Student: How can a binder grip a surface where charged side chains, which are comfortable in water, lie beside greasy aromatic rings? That is the problem posed by this ASCH domain-containing protein from Candidatus Bathyarchaeota.

The target sequence is: MTLIFRRQHLDMIAAGAKTATRRASRPRVKPGGVYRLRAGFFNYLPDWIRVLRVYPQRLGDMTPEDASKEGFPTLEAFRREWTDIYGAWDDDRAVWVVEFEYLGSDRKL

The starting nanobody is: DVQLVESGGGLVQAGGSLRLSCAASGFTLRTADMYWGRQAPGKGREWVSDIEGRSGNTYYASSVKGRFTISRDNAKNTLYLQMNNLKPEDTALYYCVKWIPDDDIDANVWGQGTQVTVSS

Structure prediction before any mutation:
Amino acid sequence: MTLIFRRQHLDMIAAGAKTATRRASRPRVKPGGVYRLRAGFFNYLPDWIRVLRVYPQRLGDMTPEDASKEGFPTLEAFRREWTDIYGAWDDDRAVWVVEFEYLGSDRKL
Amino acid sequence: DVQLVESGGGLVQAGGSLRLSCAASGFTLRTADMYWGRQAPGKGREWVSDIEGRSGNTYYASSVKGRFTISRDNAKNTLYLQMNNLKPEDTALYYCVKWIPDDDIDANVWGQGTQVTVSS
């Protein structure tokens, strides 16, 4: 069980800039779990995260701090990225937030 | 409604070429992460090529690199796969996918596929 990321988001994670991700579907990852990262469907990476929290949120309830944890300097920047991925922004859309910490590459943790 | 419709498949001799199309509706192709996959009879699904949204960067499976080219025409909202020097092992149902970074495979949008058959 893993989390799938766009390749550019993986760079943000490795740099420490991204510590949260939002998903339209309930993820199977659990708080306390350690998971290997994946870029797209078919590319497992030697990178690991520990999941800290999983909780629901309305997109309209996001704060600037939430955008910062996603690796974006502003809510507006995150909204553009979300729209690129999901096609539209809807304040009432419920999503699942996964907060995590990056554990590094090439190590079993 | 988000839809993907593949076309351009058919029967071709080994060494030949085909150009597959994937017409997208309900979303903007320019910013979407898209890929081509294929499935040969009795085999698992295989990733062939992908193109990243705004960057347009392209990636290929080793089995097709140098022979296949993924591209898009954003004005026509259409994704392409140019397949050159086709081999019998390229025979498969080819499909395009609009993918998102989500564990639920049903959150992605799949085309129905177009059959490519390469005869020796």

Tutor: It has to replace the water it displaces with suitable polar partners while burying nonpolar surface. All the structures and binding changes here come from computed predictions, not measurements. Numbering runs sequentially along each chain, with no antibody scheme, and the CDRs are the binder's variable loops.

Student: Is A107L a favourable change for binding?

Tutor: Yes, it is predicted to be favourable, and it becomes the current lead. In CDR3, alanine grazes target S25, whereas leucine grazes target A24 and Y86. Binder D102 gains a hydrogen bond to that tyrosine, though binder W99 loses contact with target R6. The benefit may come from how the loop settles.

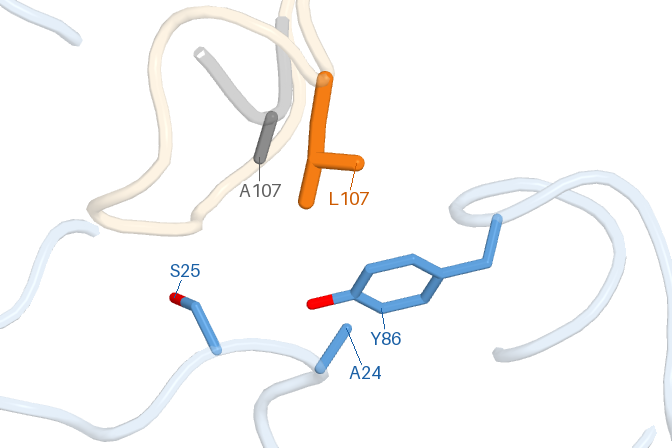
A107L beside target A24, S25 and Y86, with the old side chain gray, the new one orange and target residues blue. Here and below, any dashes link polar atoms that lie close in one sampled model; a bond that most other predictions lack is treated as absent in the text.

Student: Does E52I reduce binding?

Tutor: Yes, predicted binding falls sharply. The CDR2 glutamate forms a salt bridge with target R7, which isoleucine cannot do, and the variant has no reliable placement on the target.

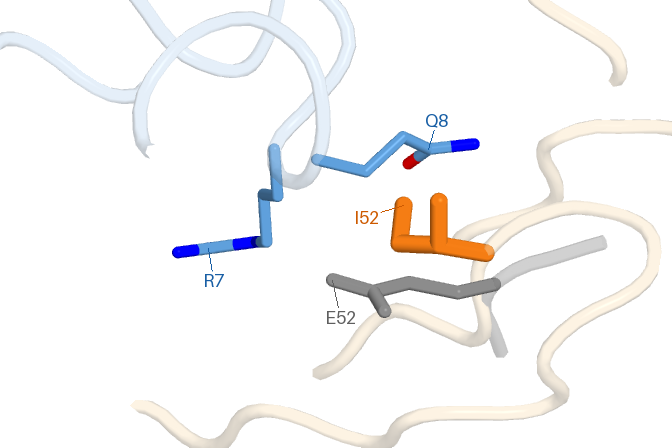
E52I with target R7 and Q8.

Student: How would you rate E52Y?

Tutor: Very harmful, by prediction. Tyrosine also removes the charge facing target R7, and again no convincing complex emerges. Either lost charge or awkward bulk could explain these two results.

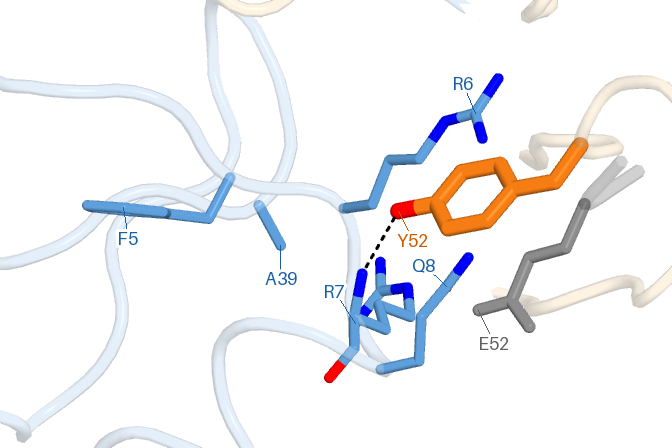
E52Y with target R6, R7 and Q8.

Student: Does the nanobody bind better with Y35F?

Tutor: No, modelled binding is about the same, so the current lead stays. Either ring at this CDR1 position rests against target F41 and F42, suggesting that the hydroxyl is dispensable. Binder W110 gains contact with target F41, while binder E52 loses its salt bridge.

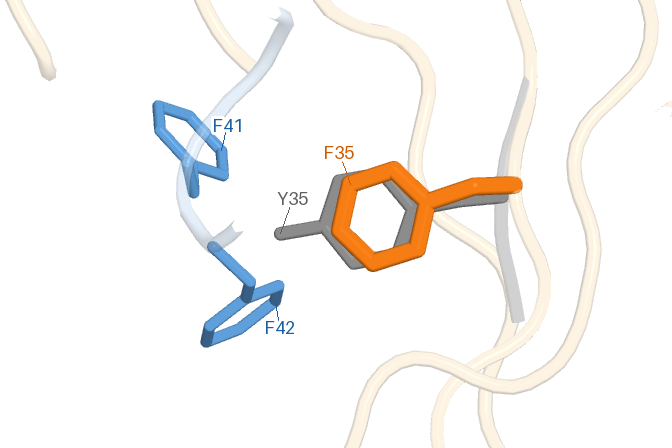
Y35F with target F41 and F42.

Student: Would dropping P101S mean missing a better binder?

Tutor: No, expected binding declines steeply. The CDR3 proline nestles against target I4, F5, R6 and I85, and its backbone hydrogen-bonds to target R23. Serine yields no trustworthy pose, perhaps because it gives up both the ring's nonpolar surface and its restraint on the loop.

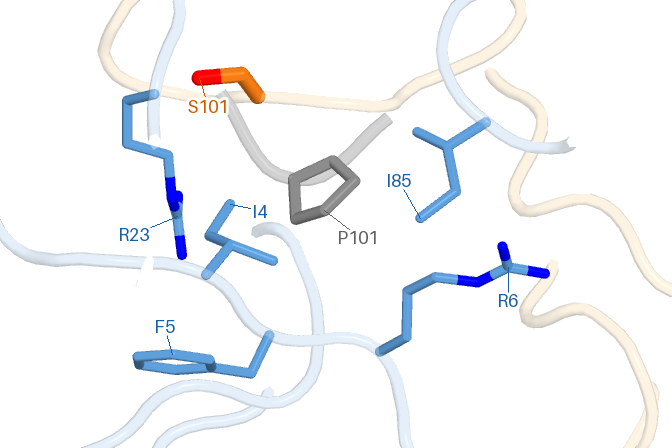
P101S with target I4, F5, R6, R23 and I85.

Student: Is Y35F/I105P a favourable change?

Tutor: Yes, the prediction is favourable, and both edits join A107L in the current lead. Binder F35 still meets target F41 and F42, while neither residue at CDR3 position 105 touches the target steadily. Binder D103 gains contact with target P27, although binder E52 loses its salt bridge and binder N108 leaves target F41. Since Y35F alone is neutral, proline may help by shaping the loop, on its own or together with the phenylalanine.

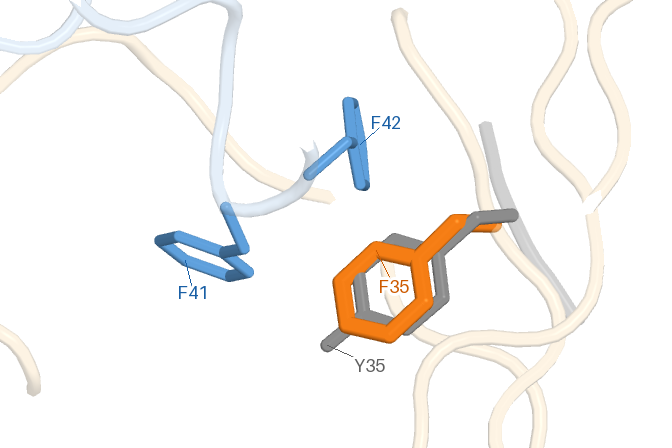
Y35F, from the paired edit, with target F41 and F42.

Student: Does L107I reduce binding?

Tutor: Yes, it reduces predicted binding. Isoleucine sits against target Y86, which leucine only brushes. Binder T31 gains a backbone hydrogen bond to target R6 and binder E52 regains its salt bridge, while binder R54 loses packing against target D84. These contacts do not readily explain the decline.

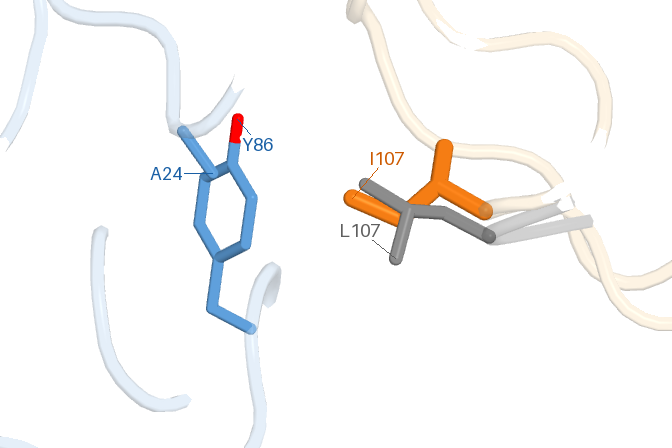
L107I with target A24 and Y86.

Student: How does D50V rate as a modification?

Tutor: It is predicted to be very harmful. CDR2 trades a salt bridge with target R7 for valine's contact with target F41, and the binder shifts. New hydrogen bonds reach target D84, but binder D33 loses its salt bridge to target R6, and binder F35 leaves target F42. The aspartate may help set the binder's orientation.

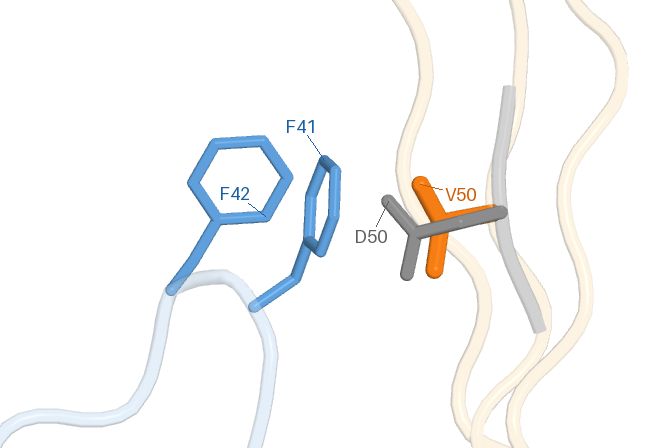
D50V with target F41 and F42, the old binder laid onto the new pose.

Student: Is binding better with D103H?

Tutor: No, it is computed to be far worse. This CDR3 aspartate lies against target P27 and hydrogen-bonds to the backbone of target R28. Histidine leaves the pose uncertain, possibly because a larger, mostly neutral ring cannot reproduce that bond.

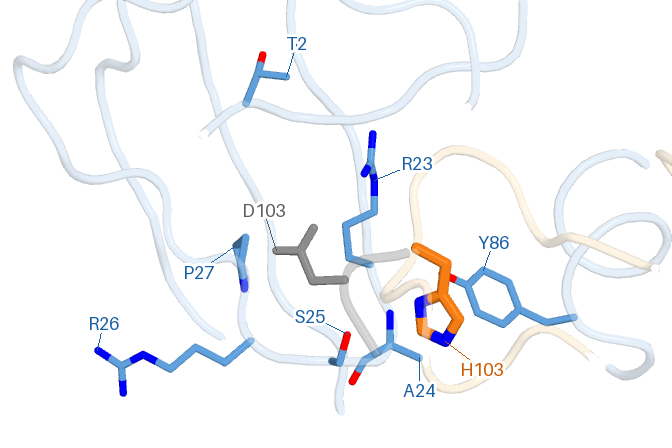
D103H laid onto the earlier design's pose, near target S25, R26 and P27.

Student: If I leave out D50S, do I miss a better binder?

Tutor: No, predicted binding drops a long way. Like valine, serine touches target F41 and gives up the salt bridge to target R7. Binder R54 gains a salt bridge to target E81 but also approaches the like charge of target R6. Being small and polar seems insufficient at position 50, which points to a need for the charge.

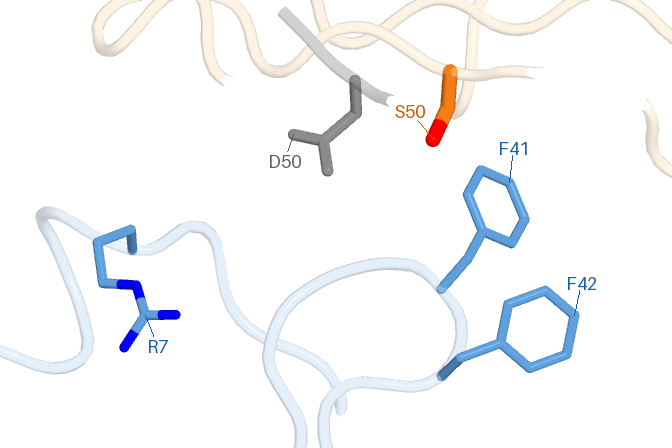
D50S with target R7, F41 and F42.

Student: Would you call D103G favourable?

Tutor: No, it is strongly unfavourable in the prediction, with no dependable pose. Glycine has no side chain to meet target P27 or the backbone of target R28, and it may loosen the loop. As histidine also fares badly, the aspartate's own chemistry probably matters.

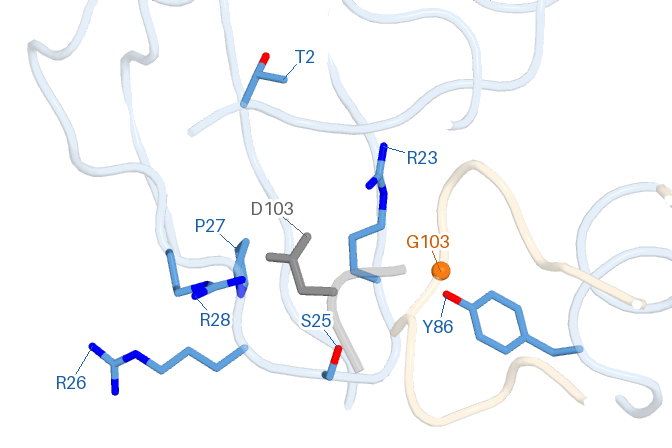
D103G laid onto the earlier design's pose, near target R26, P27 and R28.

Student: Does E52S weaken binding?

Tutor: No, it increases predicted binding and is carried into the current lead. By this step the glutamate only skims target R7 and Q8, as does serine. Binder T31 gains a backbone hydrogen bond to target R6, while binder R54 loses packing against target D84. Bulk may therefore be the trouble with isoleucine and tyrosine, although those edits belong to an earlier lead that still has the salt bridge.

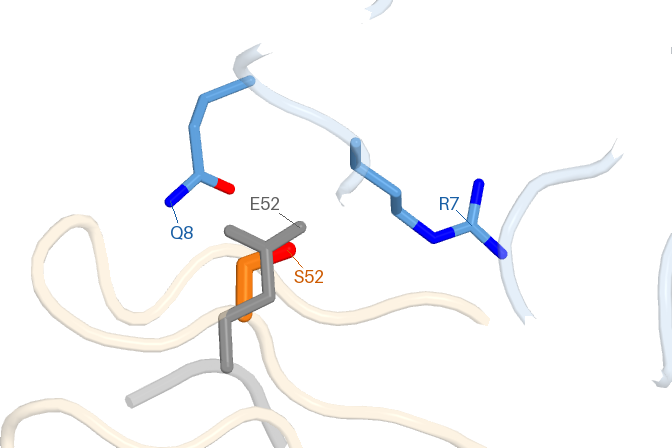
E52S with target R7 and Q8.

Student: What is your rating of G53D?

Tutor: Very harmful, according to the prediction. The CDR2 glycine hardly reaches target R6, whereas aspartate forms a salt bridge with it and a hydrogen bond with target Q8. However, it also comes close to negatively charged target E81. That repulsion, or the loss of glycine's backbone freedom, may outweigh the new bonds.

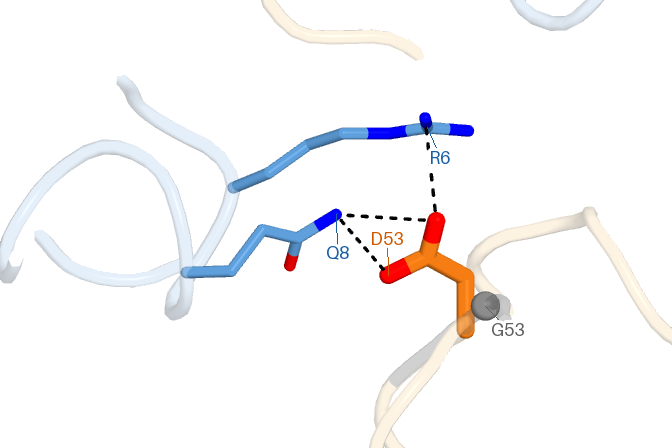
G53D with target R6 and Q8.

Student: Does R54N make the nanobody bind better?

Tutor: No, modelled binding is much worse. The CDR2 arginine forms a salt bridge with target D84, while the shorter, neutral asparagine makes only glancing contact with target R6, Q8, E81 and D84. Binder W99 also loses its packing against target R6. Reach and positive charge both seem useful here.

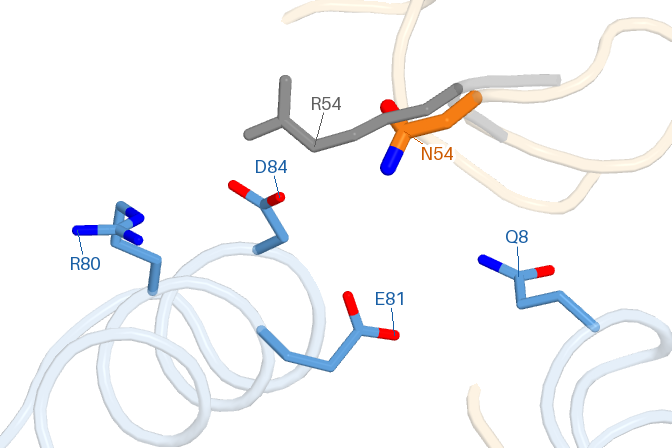
R54N with target Q8, R80, E81 and D84.

Student: Would setting D102Y aside cost me a better binder?

Tutor: No, binding is expected to decline greatly. This CDR3 aspartate hydrogen-bonds to the backbone of target A24 and S25 and to the side chains of target S25 and Y86. Tyrosine gives no credible pose, probably because a bulky ring with one hydroxyl cannot replace a compact carboxylate in that network.

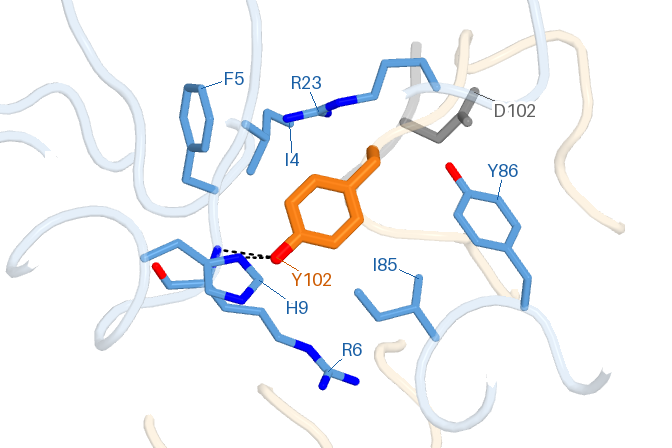
D102Y with target R23, I85 and Y86.

Student: Is D104E favourable for binding?

Tutor: No, it is predicted to be unfavourable. Both acids at this CDR3 position only graze target S25, though binder W99 loses contact with target R6. The longer side chain might disturb the loop, but its own contacts offer no explanation.

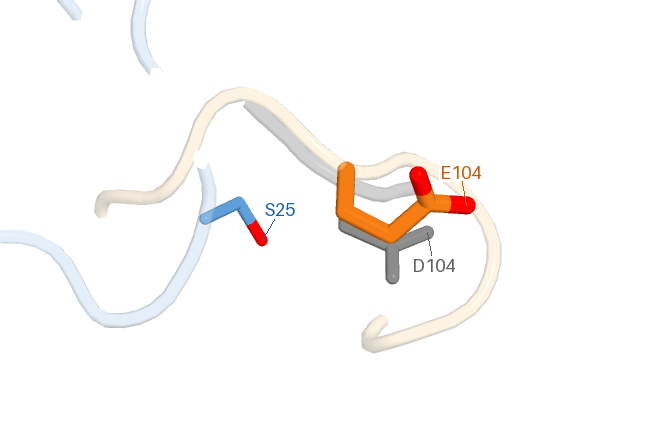
D104E with target S25.

Student: Does D50W/W99I reduce binding?

Tutor: Yes, it reduces predicted binding severely, leaving no reliable pose. The pair removes CDR2's salt bridge to target R7 and the broad CDR3 ring that covers target I4, F5, R6 and G40. Either loss could matter, and this step cannot separate them.

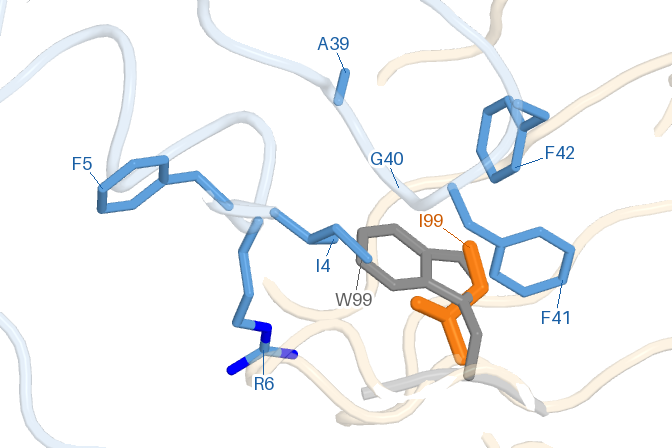
W99I, from the paired edit, laid onto the earlier design's pose near target I4, F5, R6 and G40.

Student: Which design is best overall?

Tutor: The one carrying Y35F/E52S/I105P/A107L. Its predicted binding is far better than the start's, and its interface is modelled with moderate confidence.

Its sequence is: DVQLVESGGGLVQAGGSLRLSCAASGFTLRTADMFWGRQAPGKGREWVSDISGRSGNTYYASSVKGRFTISRDNAKNTLYLQMNNLKPEDTALYYCVKWIPDDDPDLNVWGQGTQVTVSS

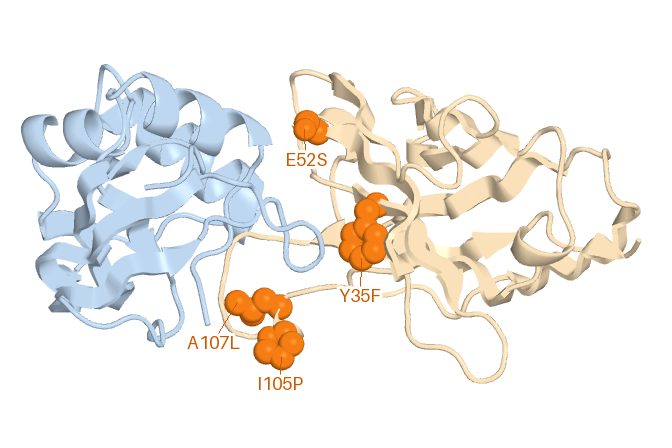
The whole final complex, with the target pale blue, the binder pale orange and side chains that differ from the start as orange spheres.

Student: What does this target want from a binder?

Tutor: The predictions favour precisely placed charges: binder D33 and D50 facing target R6 and R7, and binder R54 facing target D84. In CDR3 they favour short acids, D102 and D103, that hydrogen-bond along the target loop from A24 to R28. Nonpolar contact comes from binder W99 and P101 around target F5 and R6, binder I100 against target I85 and Y86, and an aromatic ring at binder position 35 against target F41.

Around that core, the favoured binder has a small serine at 52, leucine at 107 and proline at 105 alongside F35. The predictions argue against removing the charges at binder positions 50, 54, 102 and 103, swapping its P101 for serine, putting bulky hydrophobic groups at 52, adding an acid at 53 or lengthening the one at 104.